Student: The target is a Methanobrevibacter protein of the orotidine 5'-phosphate decarboxylase / HUMPS family, possibly just one domain. Its site spans several strands and the neighbouring helices and loops.

Target sequence: GFVGSDSVQACLDMANKHGKELFLLTEMSHPGAKMFLQKNADEIAQMGVDMGITNYVAPATRLDRLSDIRNIVGKEAYIISPGVGKQGGDGKKTLEYSNAIIVGRSIYESENPKIACQNLIESLK

Starting 72-residue minibinder: SLRLHLRFGDAVEEVDVDDLSPEEVAEFIEEFFEKYPDFREEPRDAGGLNALVVYITRDGARPFRGPRIVIV

Modelled complex:
């Protein structure tokens, strides 16, 4: 089989064994040890569907791409989307396609994490 | 409706924010940060997944299941 899919299957098996949820990253490159050279997000999402993966990460920074990923993975798949706020993503529109927006560094690296979180919530109302 | 989720390691606290004043949201957030003042430590693989994860769901979308996630 495809080398990338075999590695992802091993990760899925290990996550399931340890009671963790595996999320497949579709559009962000990883500088870490894994090499998913030249995969576009559509091919990665389709691979996930073929493998029975139901949880995905797709960024909020390009809504057209997020919409395409949702169409590939189906209405029942769980998509989380980073990139809202300082990275330019529109949180309201992102939530039309994804199940959750996720924010990490823009909150805990800010001078006032409480205010940063409040502003994010108000921007979504 | 919007639901705020604060996750630090295995700890998860969540609240519906549509019916809360800005001050009540601030209190919820501050109480969580007081419980976990080291939230700014970098994530660690060896049981040190102490990174703060803040996420917001709409219309009853499920929260993350299980204590931890793996992104590949």
């Amino acid at each position: 089989g495809f080398v990338g899919s075999d590695s992802v299957q091993a990760c899925l098996d290990m996550a399931n064994k340890h009671g963790k949820e595996l999320f497949l990253l579709t559009e962000m490159s990883h500088p870490g040890a894994k090499m998913f050279l030249q995969k576009n997000a559509d091919e990665i999402a389709q691979m996930g569907v073929d493998m029975g993966i139901t949880n995905y990460v797709a960024p909020a920074t390009r809504l057209d791409r997020l919409s395409d990923i949702r169409n590939i993975v189906g209405k029942e798949a769980y998509i989380i989307s980073p990139g809202v706020g300082k990275q330019g993503g529109d949180g309201k529109k992102t939530l039309e396609y994804s199940n959750a927006i996720i924010v990490g560094r823009s909150i805990y690296e800010s001078e006032n994490p409480k205010i940063a979180c409040q502003n994010l919530i108000e921007s979504l109302k | 409706s919007l639901r705020l989720h604060l996750r630090f390691g295995d700890a998860v606290e969540e609240v519906d924010v549509d019916d809360l004043s800005p001050e009540e949201v601030a209190e919820f957030i501050e109480e969580f940060f007081e419980k976990y003042p080291d939230f700014r430590e970098e994530p660690r693989d060896a049981g040190g997944l102490n990174a703060l994860v803040v996420y917001i769901t709409r219309d009853g979308a499920r929260p993350f299941r299980g204590p931890r996630i793996v992104i590949v």

How are mutants judged?

Tutor: All structures and outcomes here are computed predictions, not measurements. Each mutant is made from the best design so far, the incumbent, and compared with it. Mutations are always in the binder.

Student: What does V54S do?

Tutor: It ranks far lower. In binder strand 3, V54 pairs its backbone with target V103 and rests against V103 and I107. With serine, the binder cannot be placed reliably, which suggests that this position needs a nonpolar side chain.

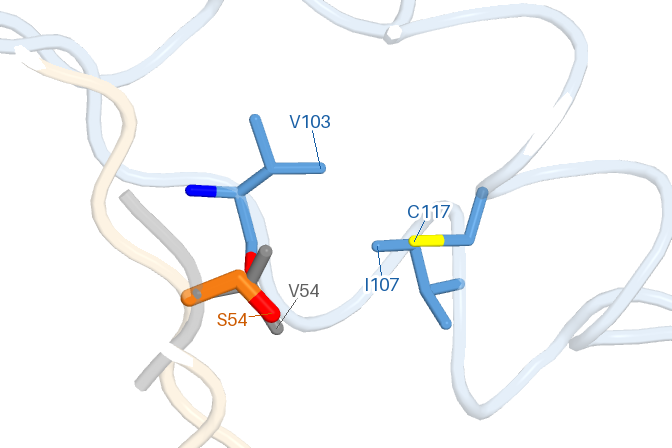
V54S beside target V103, I107 and C117, with the old side chain gray, the new one orange and target residues blue. The close-ups each come from a single predicted structure, whose polar contacts are dashed; the description keeps to bonds found in a majority of the models.

Student: And V72A, at the binder's tail?

Tutor: It ranks about the same, so the incumbent stays. Valine touches target C11, L22 and L24 and makes backbone hydrogen bonds with F23 and L25, whereas alanine meets I44 instead. The contacts don't explain why that exchange costs so little.

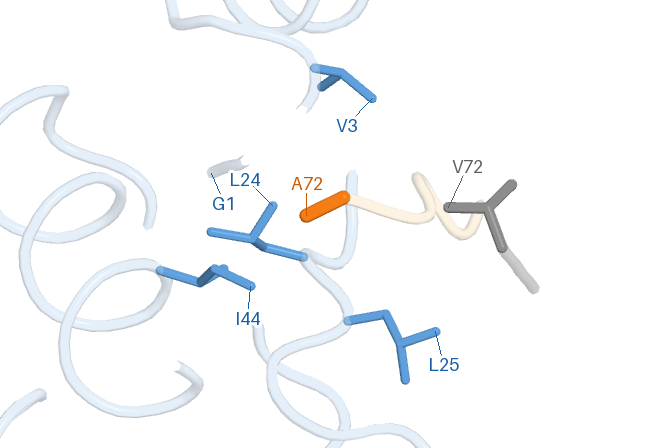
V72A near target L24, L25 and I44, with the old binder overlaid on the new pose.

Student: What about F39W, in helix 2?

Tutor: It ranks higher and becomes the incumbent. Phenylalanine reaches only target P113, while tryptophan also covers I107 and Y108. Binder N50 and L52 gain contacts with Y108 too. The larger ring probably fills this nonpolar patch more fully.

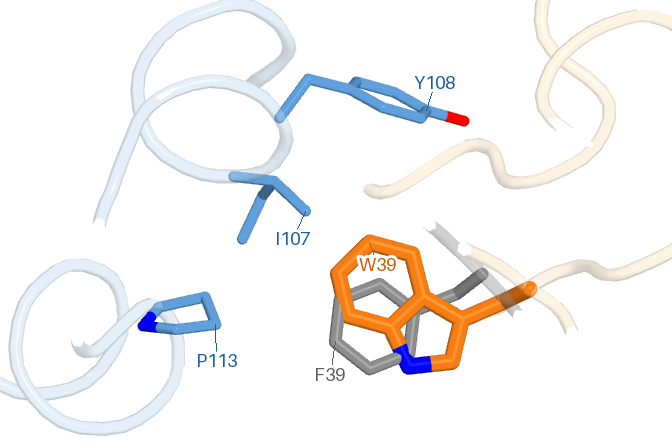
F39W with target I107, Y108 and P113.

Student: How does P63D/F64Q/V70I fare?

Tutor: It comes out behind in the prediction. In the binder's loop, F64 lies against target F23, Y78 and I80, but glutamine keeps only Y78, and D63 finds no lasting partner. In strand 4, I70 keeps the backbone pairing and adds target A15 and K20. Losing the aromatic ring is a plausible cause, though it isn't isolated.

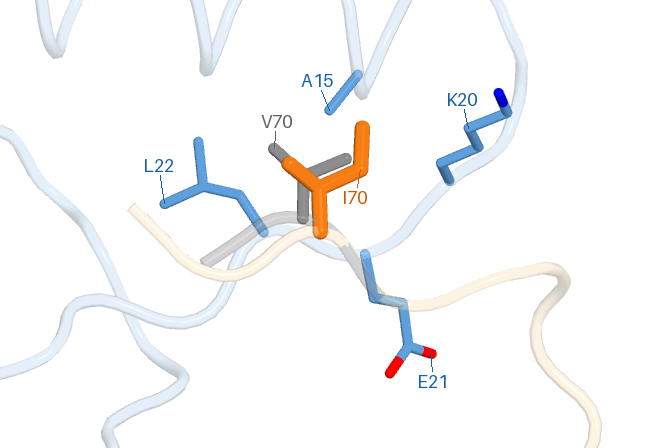
V70I with target A15, K20, E21 and L22.

Student: What happens with R68F, in strand 4?

Tutor: This mutant ranks better and is carried forward. Arginine sits against target K20, another positive residue. Phenylalanine keeps that contact, adds M14 and A15, and pairs its backbone with E21 and F23. Replacing a like charge with a ring that suits the nonpolar helix face may settle the strand. Binder D45 also gains a salt bridge to target K20.

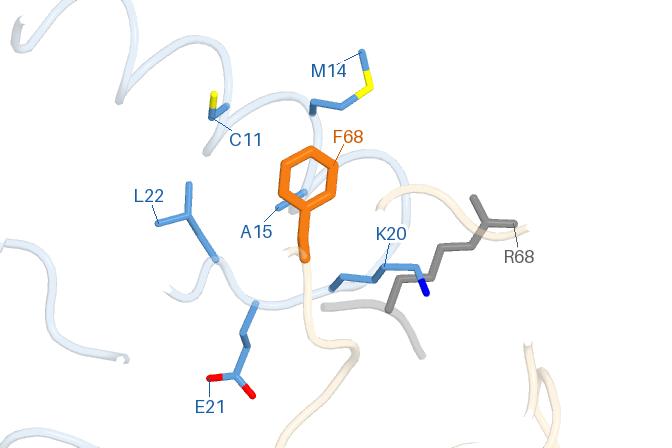
R68F near target M14, A15 and K20, with the old binder overlaid on the new pose.

Student: And V25I/Y55S?

Tutor: The pair ranks far worse. In helix 1, I25 makes firmer contact with target I121. In strand 3, however, Y55 leans on target I102, which serine only grazes. The missing ring may be responsible, but this pair alone can't establish that.

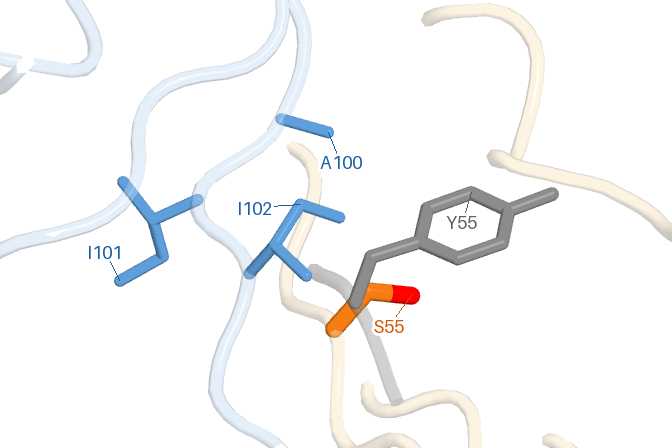
Y55S with target A100, I101 and I102.

Student: What does F68I change?

Tutor: The ranking is essentially unchanged, and F68 stays. Isoleucine loses target M14 but retains A15, K20 and the backbone pairing. A sizeable nonpolar side chain seems sufficient here, aromatic or not.

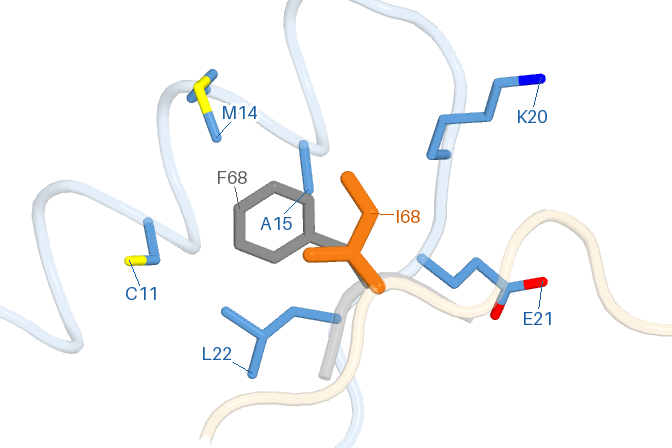
F68I with target M14, A15, K20 and E21.

Student: How about R40E/I69L/V70I?

Tutor: Together they are expected to hurt. In helix 2, R40 hydrogen-bonds to the backbone of target Y108 and S110, while glutamate holds no steady contact. In strand 4, L69 loses target V57, and I70 gives up valine's packing with F2, C11 and L22 and its backbone bonds to F23 and L25. Any of these losses could matter.

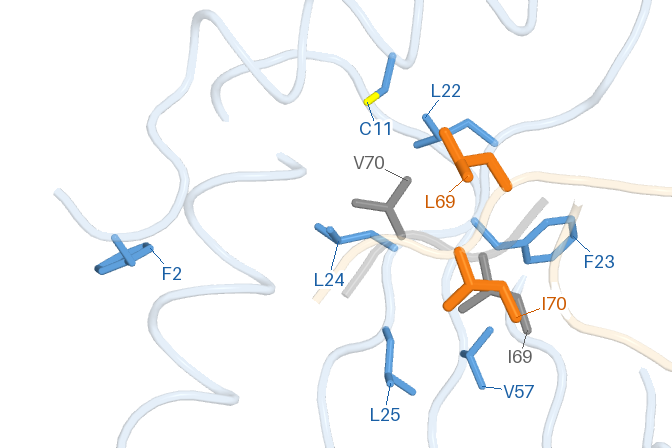
V70I and I69L with target C11, L22, F23, L25 and V57.

Student: And the loop mutations R62A/P67L?

Tutor: They rank lower. R62 forms a salt bridge with target E21, hydrogen-bonds to N55 and lies along Y78; alanine retains only a backbone hydrogen bond to Y78. P67 touches target F23 and I80, but leucine reaches only F23. Both mutations shed contacts, so the blame can't be assigned.

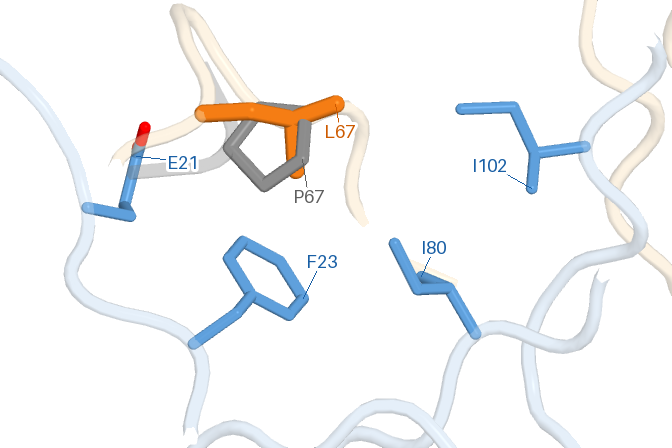
P67L with target E21, F23, I80 and I102.

Student: What comes of P22A/K35R?

Tutor: It comes out ahead in the prediction and takes over as incumbent. In helix 1, A22 trades proline's backbone hydrogen bond to target Q118 for packing against Q118, I121 and E122. Binder V25 and A26 also gain contacts on that target helix. Position 35 has no stable contact either way. Closer helix packing may explain the gain, although neither mutation is tested alone.

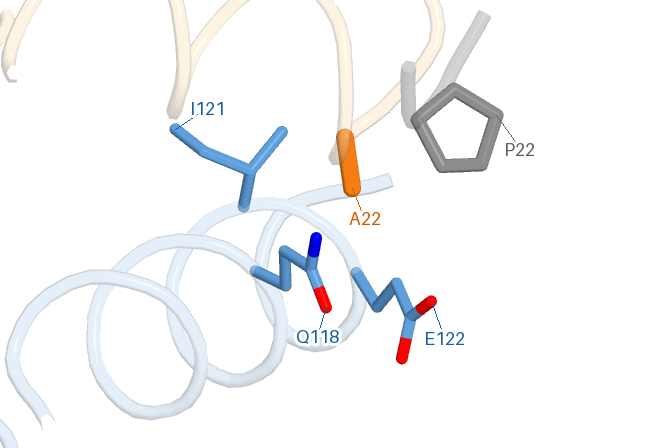
P22A with target Q118, I121 and E122.

Student: What about R62M?

Tutor: It ranks far lower. Methionine is long but uncharged: it loses the bonds to target E21 and N55 and merely brushes Y78. Arginine's charged, hydrogen-bonding tip therefore appears important, consistent with the earlier mutant containing R62A.

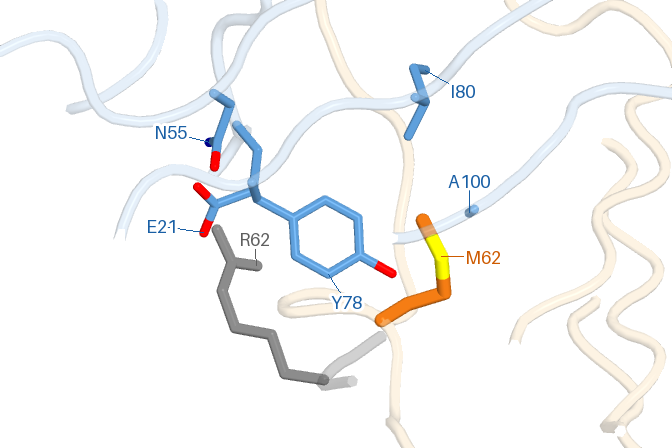
R62M with target E21, N55 and Y78.

Student: And A22P/W39F/F68R?

Tutor: That falls far behind in the prediction, and the pose shifts. All three restore starting residues. P22 hardly reaches target Q118, F39 touches Y108 and P113 where tryptophan touches Y108, and R68 loses M14, A15 and its backbone pairing while putting positive charge beside K20. Repulsion may contribute, but the effects aren't separated.

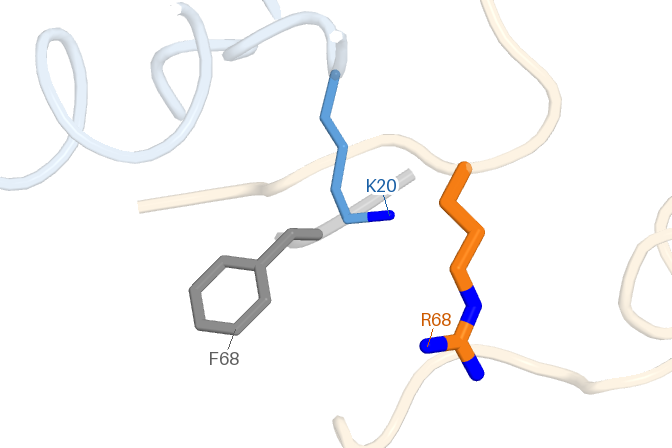
F68R near target K20, with the old binder overlaid on the new pose.

Student: How does Y55V do?

Tutor: It is expected to hurt greatly. Valine still touches target I102, so the local contacts don't explain the drop, though binder A22 loses its hold on target Q118, I121 and E122. Taken with the Y55S mutant, this suggests that tyrosine's bulk helps position the binder.

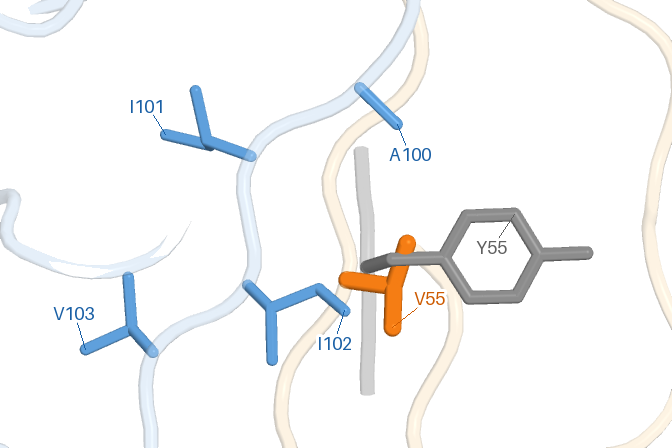
Y55V with target A100, I101, I102 and V103.

Student: What about V17L/A22P/I29V?

Tutor: This one ranks higher and replaces the incumbent. Loop residue L17 keeps the backbone hydrogen bond to target K125 and adds packing on I121. V29 touches target C117, as isoleucine does, and P22 now retains alanine's contacts with Q118, I121 and E122. Leucine's extra reach may help, but no single mutation can be credited. Proline's fit seems to depend on its surroundings.

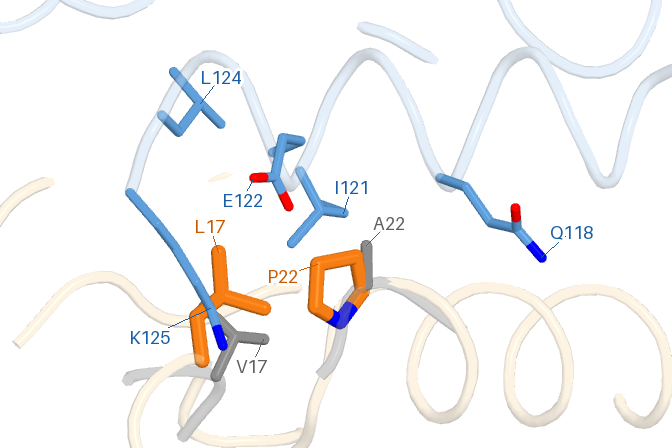
A22P and V17L with target Q118, I121, E122 and K125.

Student: And A26V/I56F/T57K?

Tutor: It ranks far worse, with no dependable placement on the target. In the incumbent, A26 nestles against target K114, C117 and Q118. Binder I56 pairs with target I101 and packs against V103 and L124, while binder T57 makes only glancing contact. All three replacements are larger, so crowding is plausible, but its location is unknown.

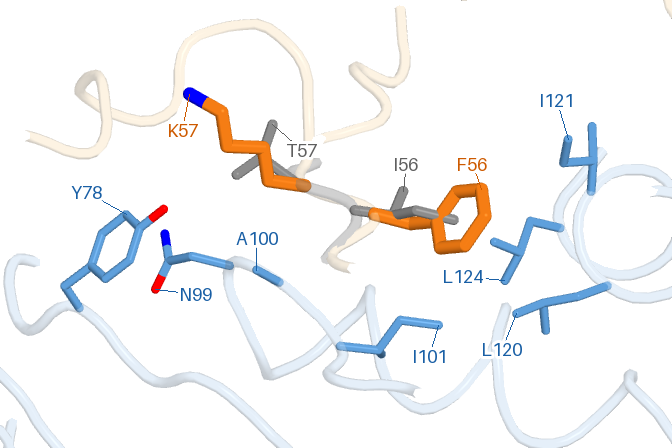
I56F and T57K with target Y78, N99, I101 and L124.

Student: What does E27M do?

Tutor: It comes out about level and isn't kept. Either side chain at this helix 1 position only skims target K114, so it probably contributes little.

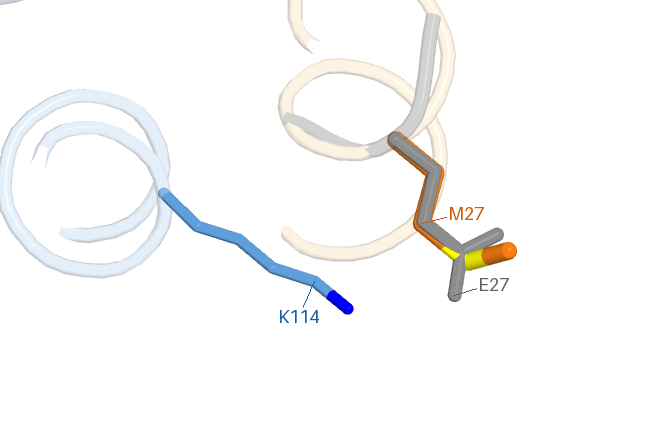
E27M with target K114.

Student: Which design is best overall?

Tutor: The one carrying V17L/I29V/K35R/F39W/R68F, with position 22 back to proline. It ranks far higher than the start, and its interface is predicted with confidence.

Its sequence: SLRLHLRFGDAVEEVDLDDLSPEEVAEFVEEFFERYPDWREEPRDAGGLNALVVYITRDGARPFRGPFIVIV

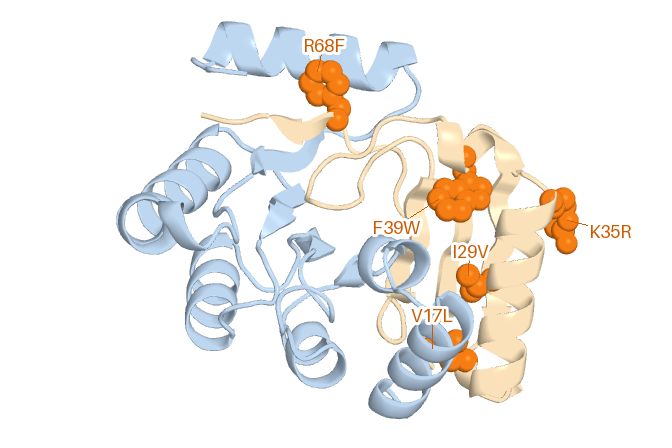
The whole final complex, with the target pale blue, the binder pale orange and side chains that differ from the start as orange spheres.

Student: So what does this target want from a binder?

Tutor: The predictions favor backbone pairing at two places, supported by nonpolar side chains. Binder V54 and I56 run along target I101 to G104, while binder F68 and V70 run along target E21 to L25. Position 68 accepts phenylalanine or isoleucine.

Elsewhere on the binder, they favor tyrosine at 55 against target I102, arginine at 62 for target E21 and N55, and tryptophan at 39 beside target Y108. Evidence from combined mutations, which is less certain, supports a ring at 64 and leucine at 17, with compact residues at 22, 26 and 29 facing the target's last helix.

They argue against serine at 54, a small residue at 55, removing the charge at 62, and a positive side chain at 68 beside target K20. Enlarging 26, 56 and 57 together is also expected to hurt.